# Fitting a minibinder to the helices and strands of ZapA

The surface that this binder covers on ZapA, a cell division protein from Pseudoalteromonas, is mostly helical and rich in leucine and alanine. Short strands flank it, and a few polar side chains interrupt the hydrophobic ones. The 64-residue minibinder met this surface with two helices and their adjoining loops.

Target sequence: MSESPEQVTVTLLGKSHQFSCTPGQQQALIDAVDLLNGRVDEMRQRNTVRSDHNALLLAALHLCHELLALQNDTQQAEQTLQQLTQRISTQMERA

Starting binder: MEITAERVKAIIRLWQRLLRENPGLSPILFFIGMAAVTALKEALADIRAEERRRGIPPDDENDQ

All structures and binding effects described here were predicted by computation, and none was measured. Each trial was compared with the baseline, meaning the best design up to that point.

## The second helix and the N-terminal loop

The first trial changed binder isoleucine 28 to phenylalanine and alanine 39 to tyrosine, and predicted affinity decreased sharply. Ile28 had rested against target Asp31 and Ala32, and Ala39 against target Leu56. The variant could not be placed reliably. Crowding by an aromatic ring is plausible, though either change could be responsible.

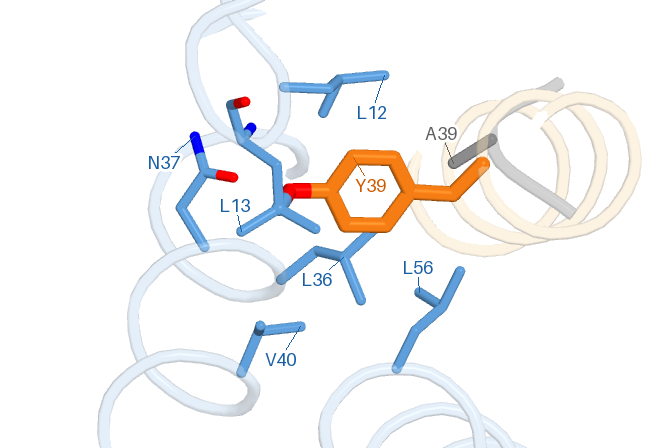
Alanine 39 to tyrosine near target Leu12, Leu36 and Leu56, with the old side chain in gray, the new one in orange and target residues in blue. Each close-up shows one of several predicted models, with close polar atoms joined by dashes; the text goes by what most predictions agree on, which may be fewer bonds.

Changing binder alanine 43 to proline also caused a large decrease in predicted affinity. Ala43 had touched target His53, and the variant's position was uncertain. Proline lacks the backbone hydrogen that helices use for bonding, so it probably disturbed the second helix.

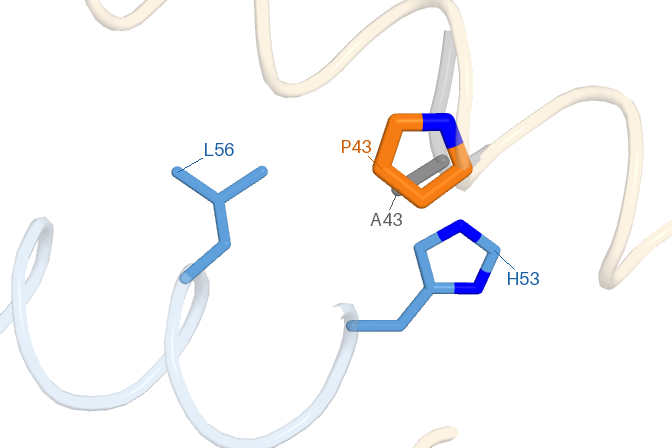
Alanine 43 to proline, overlaid on the earlier pose beside target His53 and Leu56.

Next, binder alanine 36 to serine was paired with leucine 40 to valine. Predicted affinity fell steeply. Ala36 had only grazed target Leu36 and Ala60, while Leu40 had nestled among target Leu56, Leu57 and Ala60. No dependable arrangement emerged, leaving added polarity and lost hydrophobic reach as possible causes.

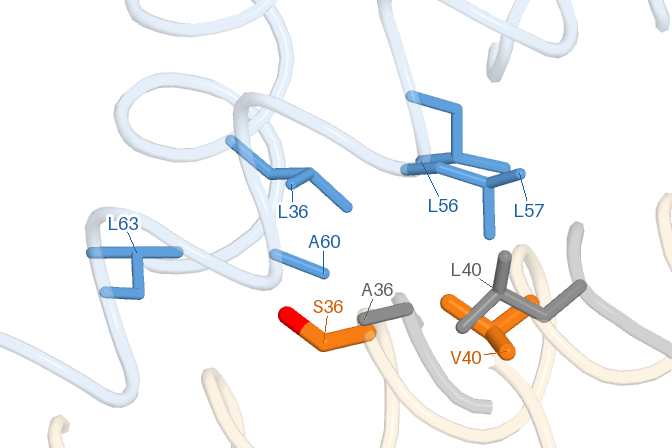
Leucine 40 to valine and alanine 36 to serine, with target Leu36, Leu56, Leu57 and Ala60.

With binder isoleucine 3 to valine and isoleucine 28 to glutamate, predicted affinity stayed about level, and the baseline was kept. In the N-terminal loop, Val3 preserved the contacts with target His53, Asn54 and Leu57. Glu28 touched target Ala28 in place of Asp31 and Ala32. Binder Val8 and Leu18 also reached target Leu57 and Leu68, respectively, without net benefit.

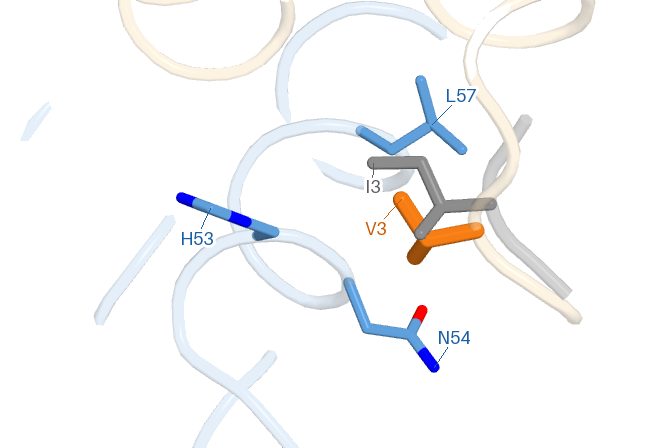
Isoleucine 3 to valine beside target His53, Asn54 and Leu57.

Binder leucine 40 to methionine, tried alone, decreased predicted affinity. The modelled complex was too uncertain to show what became of the contacts with target Leu56, Leu57 and Ala60. Both side chains are hydrophobic, which suggests that leucine's branched shape mattered here.

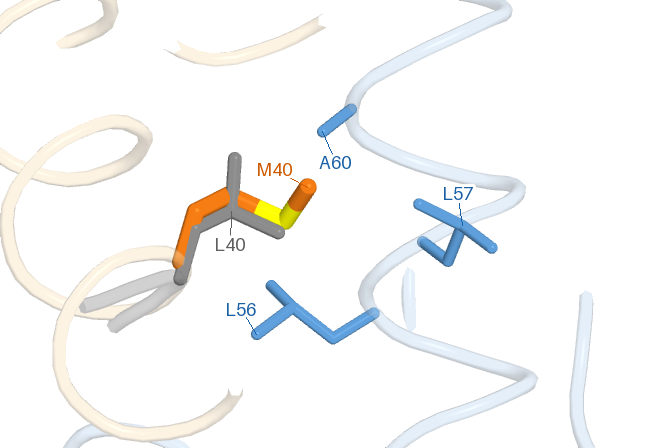
Leucine 40 to methionine among target Leu56, Leu57 and Ala60.

Farther along the second helix, binder glutamate 42 to serine with aspartate 46 to glutamine lowered predicted affinity. Glu42 had hydrogen-bonded to target His17, and Asp46 to target His53. Carboxylates make good partners for histidine, so removing them may have been costly, but the variant gave no trustworthy structure to check.

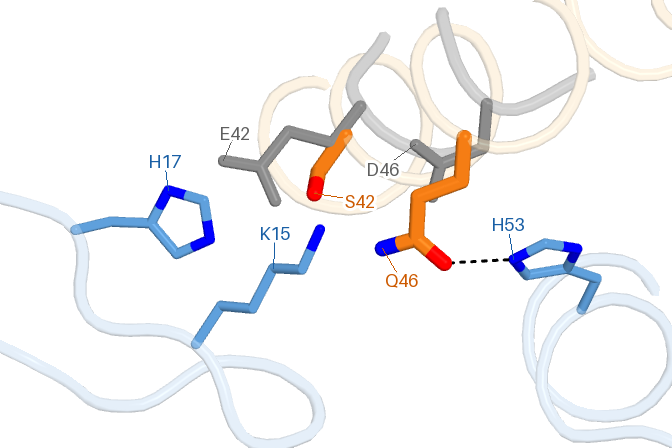
Aspartate 46 to glutamine and glutamate 42 to serine, with target Lys15, His17 and His53.

When binder isoleucine 3 to valine was tried by itself, predicted affinity increased, and this design became the baseline. Both side chains touched target His53, Asn54 and Leu57, so the contacts do not explain the gain. The comparison does suggest that Glu28 had cancelled the benefit in the earlier pairing.

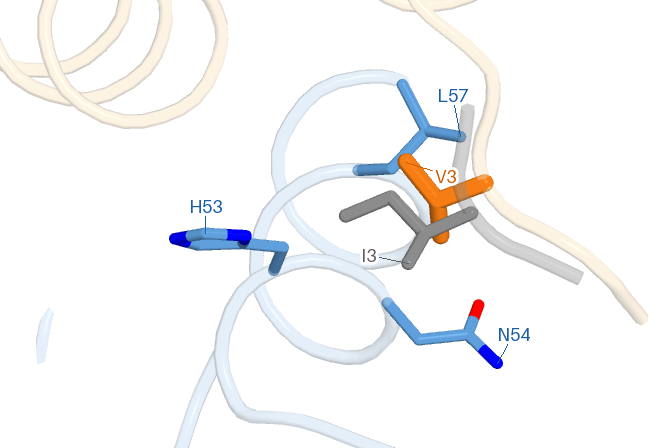
Isoleucine 3 to valine near target His53, Asn54 and Leu57, with the old binder overlaid on the new pose.

Combining binder proline 27 to glutamine with aspartate 46 to asparagine decreased predicted affinity greatly. Pro27 had only brushed target Gln25 and Ala28, whereas Asp46 had bonded to target His53. With no clear binding arrangement for the variant, the loss of proline's rigidity and the loss of aspartate's charge both remained possible explanations.

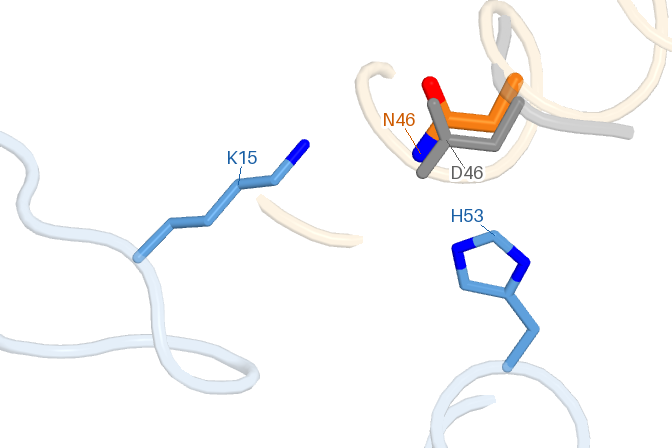
Aspartate 46 to asparagine beside target Lys15 and His53.

## The hydrophobic middle and its polar edge

Binder isoleucine 11 to valine and isoleucine 32 to leucine together raised predicted affinity, and both were carried forward. On the first helix, Val11 kept the contacts with target Leu57, Ala60 and Leu61. On the second, Ile32 had touched target Ala32 and Leu35, while Leu32 reached target Leu35, Leu36 and Leu63. Leucine branches farther from the backbone and may have fitted this cluster better, though the trial did not separate the changes. Binder Leu25 meanwhile lost contact with target Leu67.

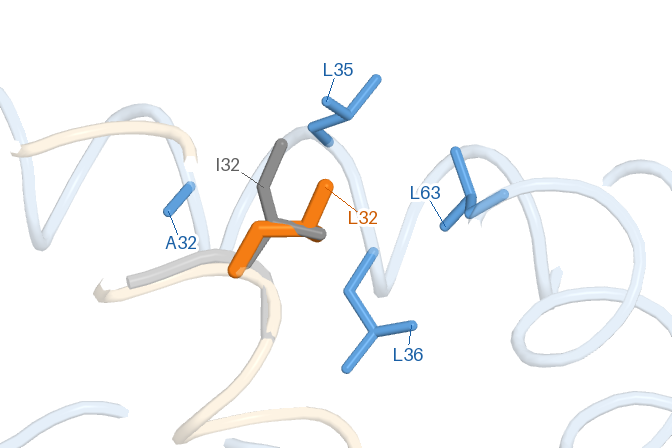
Isoleucine 32 to leucine among target Ala32, Leu35, Leu36 and Leu63.

The next trial changed binder phenylalanine 31 to leucine and threonine 38 to valine. Predicted affinity decreased. Phe31 had spanned target Cys21, Gln25, Ala28 and Leu29, of which leucine retained only Ala28 and Leu29. Val38 kept threonine's contacts with target Leu12 and Phe19 and added target His17. Losing the broad ring is a plausible cause, although valine may have contributed.

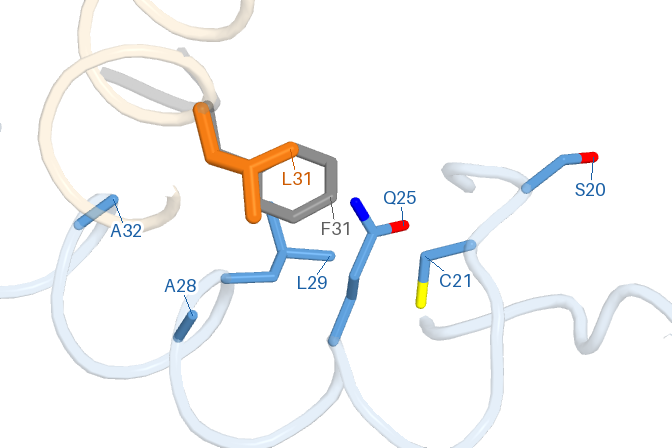
Phenylalanine 31 to leucine, with target Cys21, Gln25, Ala28 and Leu29.

Binder leucine 32 to alanine, together with leucine 40 to valine, brought a steep drop in predicted affinity. The leucines had filled separate patches, one around target Leu35 and Leu63, the other around target Leu56 and Ala60. Shorter side chains probably left gaps, but the variant's placement was unresolved.

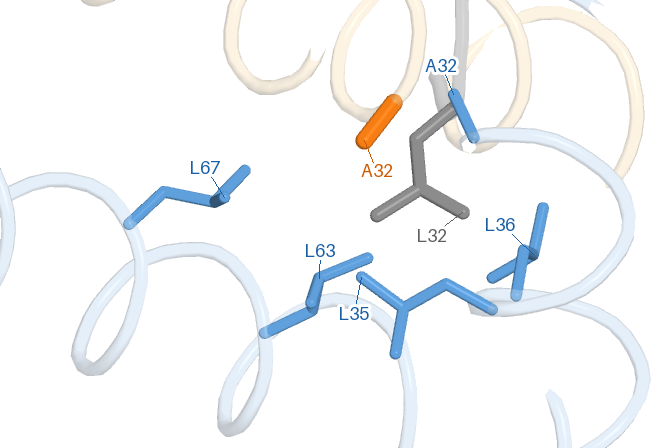
Leucine 32 to alanine near target Leu35, Leu36 and Leu63.

Pairing binder phenylalanine 31 to leucine with leucine 32 to isoleucine cut predicted affinity severely. Leu31 again missed target Cys21 and Gln25, and Ile32 traded target Leu36 and Leu63 for Ala32. Binder Val11 lost target Ala60 and Leu61, although binder Leu25 regained target Leu67. The decrease exceeded that of the other Leu31 variant, consistent with a preference for leucine at binder position 32.

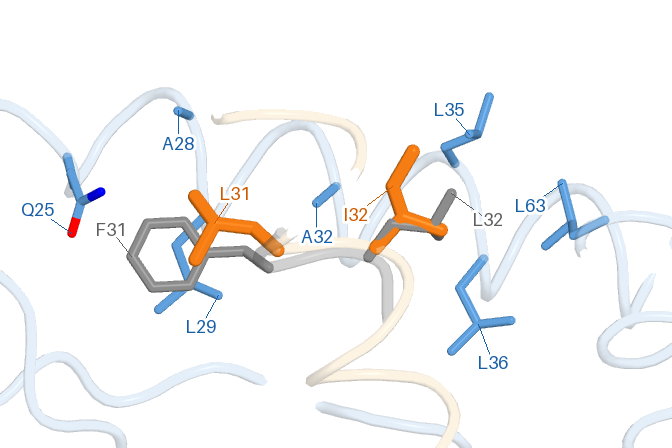
Phenylalanine 31 to leucine and leucine 32 to isoleucine, with target Gln25, Leu29, Leu35 and Leu63.

Changing only binder aspartate 46 to leucine decreased predicted affinity. Leucine still lay against target His53 but could not hydrogen-bond to it, and a new salt bridge between binder Glu42 and target Lys15 did not make up the difference. This edge of the target seemed to need a polar partner.

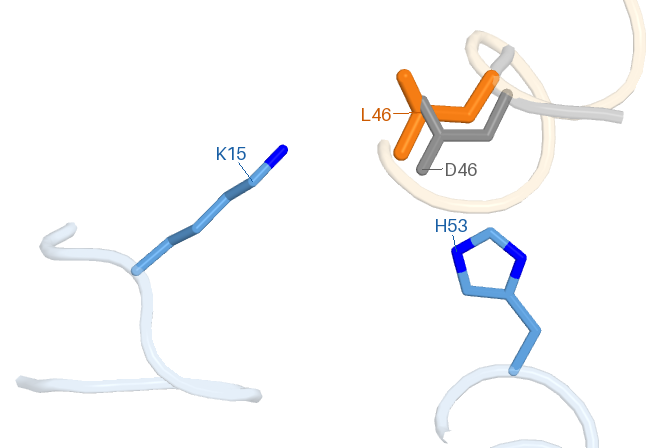
Aspartate 46 to leucine beside target Lys15 and His53.

## Both helices and the flanking loops

Binder tryptophan 15 to isoleucine came with isoleucine 28 to glutamate. Predicted affinity increased, and both changes entered the baseline. On the first helix, Trp15 had hydrogen-bonded to the backbone of target Ala60 and touched target Leu63, Cys64 and Leu67, while Ile15 touched only Cys64. Glu28 kept isoleucine's contacts with target Asp31 and Ala32, bringing two negative charges close together.

Those local contacts do not explain the gain. Elsewhere, binder Glu21 took over from binder Asn22 in hydrogen-bonding to target Gln71, with Asn22 still alongside. Binder Leu25 recovered target Leu67, and binder Leu40 lost target Leu57. Removing the bulky ring may have let the binder settle differently, but neither change was tested alone.

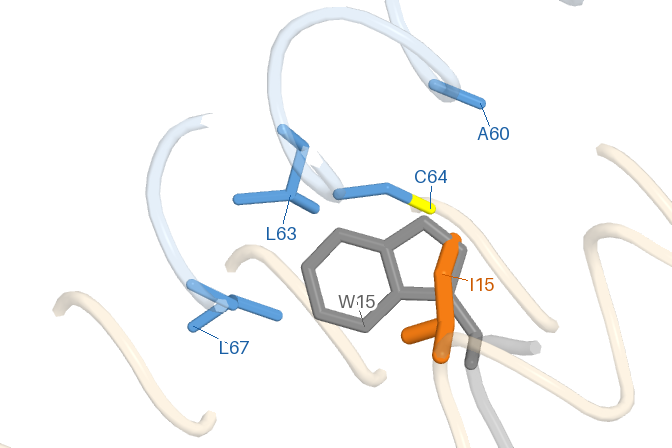
Tryptophan 15 to isoleucine, with target Ala60, Leu63, Cys64 and Leu67.

At the binder's N-terminus, methionine 1 to leucine left predicted affinity essentially unchanged and was not adopted. Leu1 kept the backbone hydrogen bond to target Asn54 and the contacts with target Leu57 and Leu58. It lost target Leu61, and binder Glu28 lost target Asp31, at no apparent net cost.

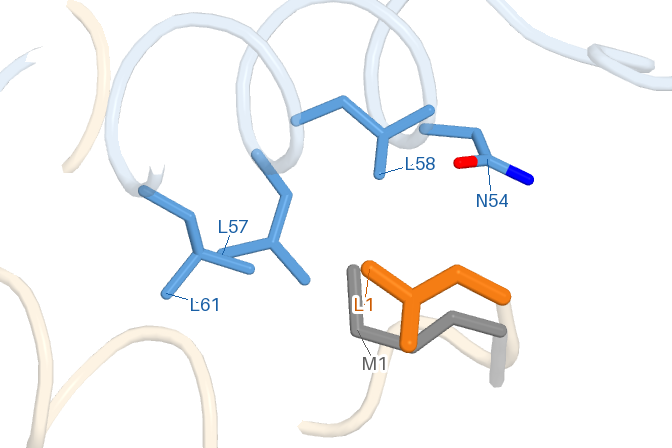
Methionine 1 to leucine near target Asn54, Leu57, Leu58 and Leu61.

After binder valine 3 to lysine and leucine 40 to arginine, predicted affinity fell far below the baseline. Val3 had sat against target His53, Asn54 and Leu57, and Leu40 against target Leu56 and Ala60. No convincing complex was obtained, perhaps because long, charged side chains are costly to bury against a largely nonpolar surface.

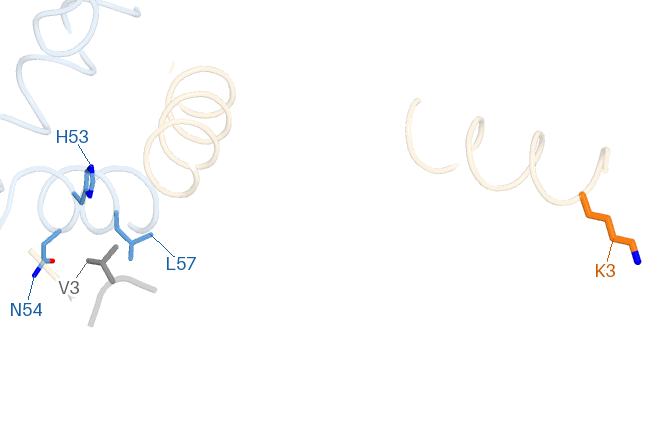
Valine 3 to lysine, overlaid on the earlier pose beside target His53, Asn54 and Leu57.

Binder isoleucine 15 to histidine plus alanine 43 to leucine produced a large decrease in predicted affinity. Both side chains gained neighbors: His15 added target Ala60 and Leu63 to Cys64, and Leu43 added target Leu56 to His53. However, binder Glu28 shifted from target Asp31 and Ala32 to Ala28, and binder Leu29 lost target Leu67. The new side chains may have made their contacts at the expense of the overall fit.

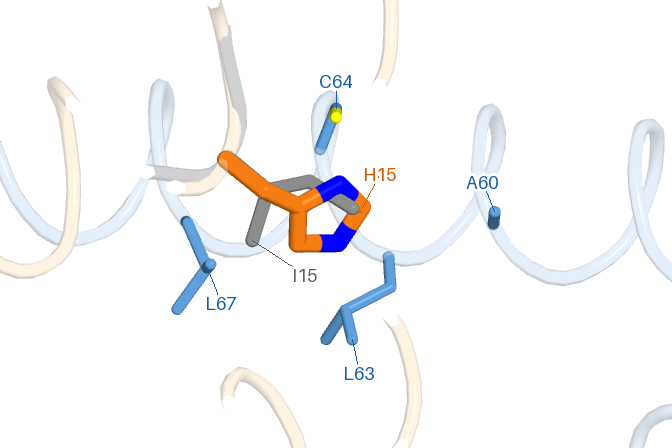
Isoleucine 15 to histidine, with target Ala60, Leu63, Cys64 and Leu67.

Changing binder alanine 36 to aspartate and glutamate 42 to tryptophan lowered predicted affinity sharply. Ala36 had lightly touched target Leu36 and Leu63, and Glu42 had bonded to target His17. The variant's binding geometry was unclear. Either a charge beside the leucines or the loss of the histidine's partner could account for the result.

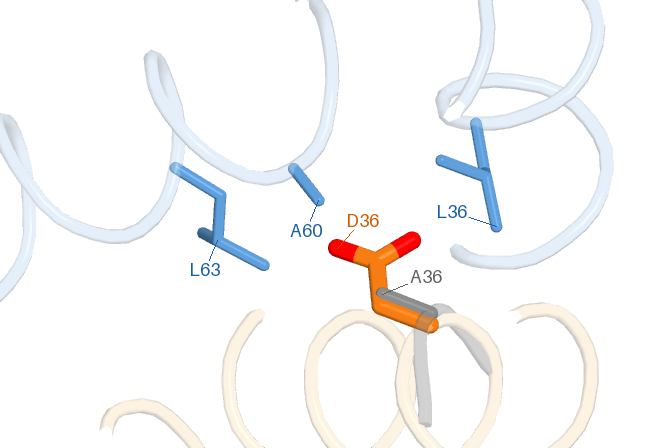
Alanine 36 to aspartate, overlaid on the earlier pose near target Leu36, Ala60 and Leu63.

In the loop between the binder's helices, asparagine 22 to glycine decreased predicted affinity. Asn22 had leaned on target Gln71, while glycine made no lasting contact. Binder Pro23 reached target Thr74, but binder Glu21 lost its bond to target Gln71, and binder Leu25 left target Leu67. Glycine's flexibility may have loosened the loop.

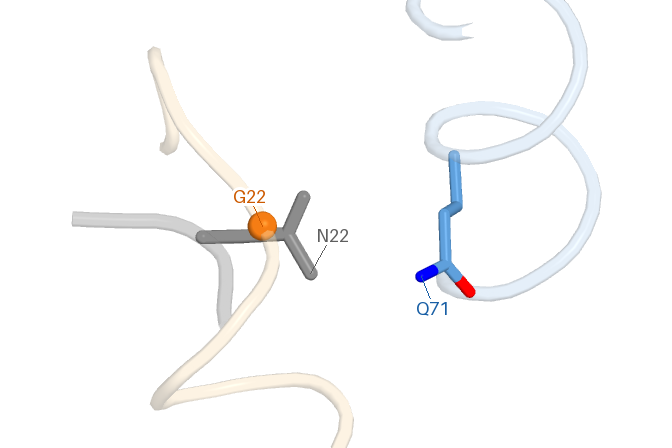
Asparagine 22 to glycine beside target Gln71.

## The whole interface

The best design carried isoleucine 3 to valine, isoleucine 11 to valine, tryptophan 15 to isoleucine, isoleucine 28 to glutamate and isoleucine 32 to leucine. Its predicted affinity was far above that of the starting binder, and its interface was modelled with confidence.

Final binder: MEVTAERVKAVIRLIQRLLRENPGLSPELFFLGMAAVTALKEALADIRAEERRRGIPPDDENDQ

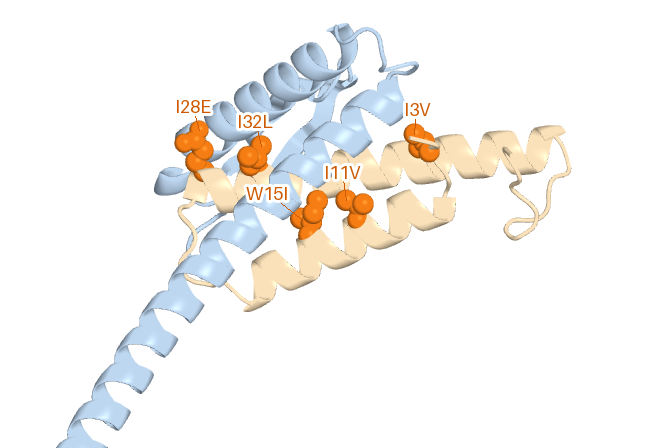
The final complex, with the target in pale blue, the binder in pale orange and side chains that differ from the start as orange spheres.

Against ZapA, the predictions favored a closely fitted hydrophobic face on the binder's second helix: an aromatic ring at position 31 over target Gln25, Ala28 and Leu29, leucine at 32 against target Leu35, Leu36 and Leu63, and leucine at 40 against target Leu56 and Ala60. Alanine was favored at binder positions 36, 39 and 43, and compact hydrophobic side chains at 3, 11 and 15, although much of this evidence came from paired changes. Binder position 1 accepted methionine or leucine, and 28 tolerated glutamate without any demonstrated benefit of its own.

Around that core, the predictions favored polar partners: binder Asp46 for target His53, binder Glu42 for target His17, and binder Glu21 and Asn22 for target Gln71. They argued against proline at binder position 43, glycine at 22, shortening the core leucines, and adding charge or bulk where the second helix lies close against the target's leucines.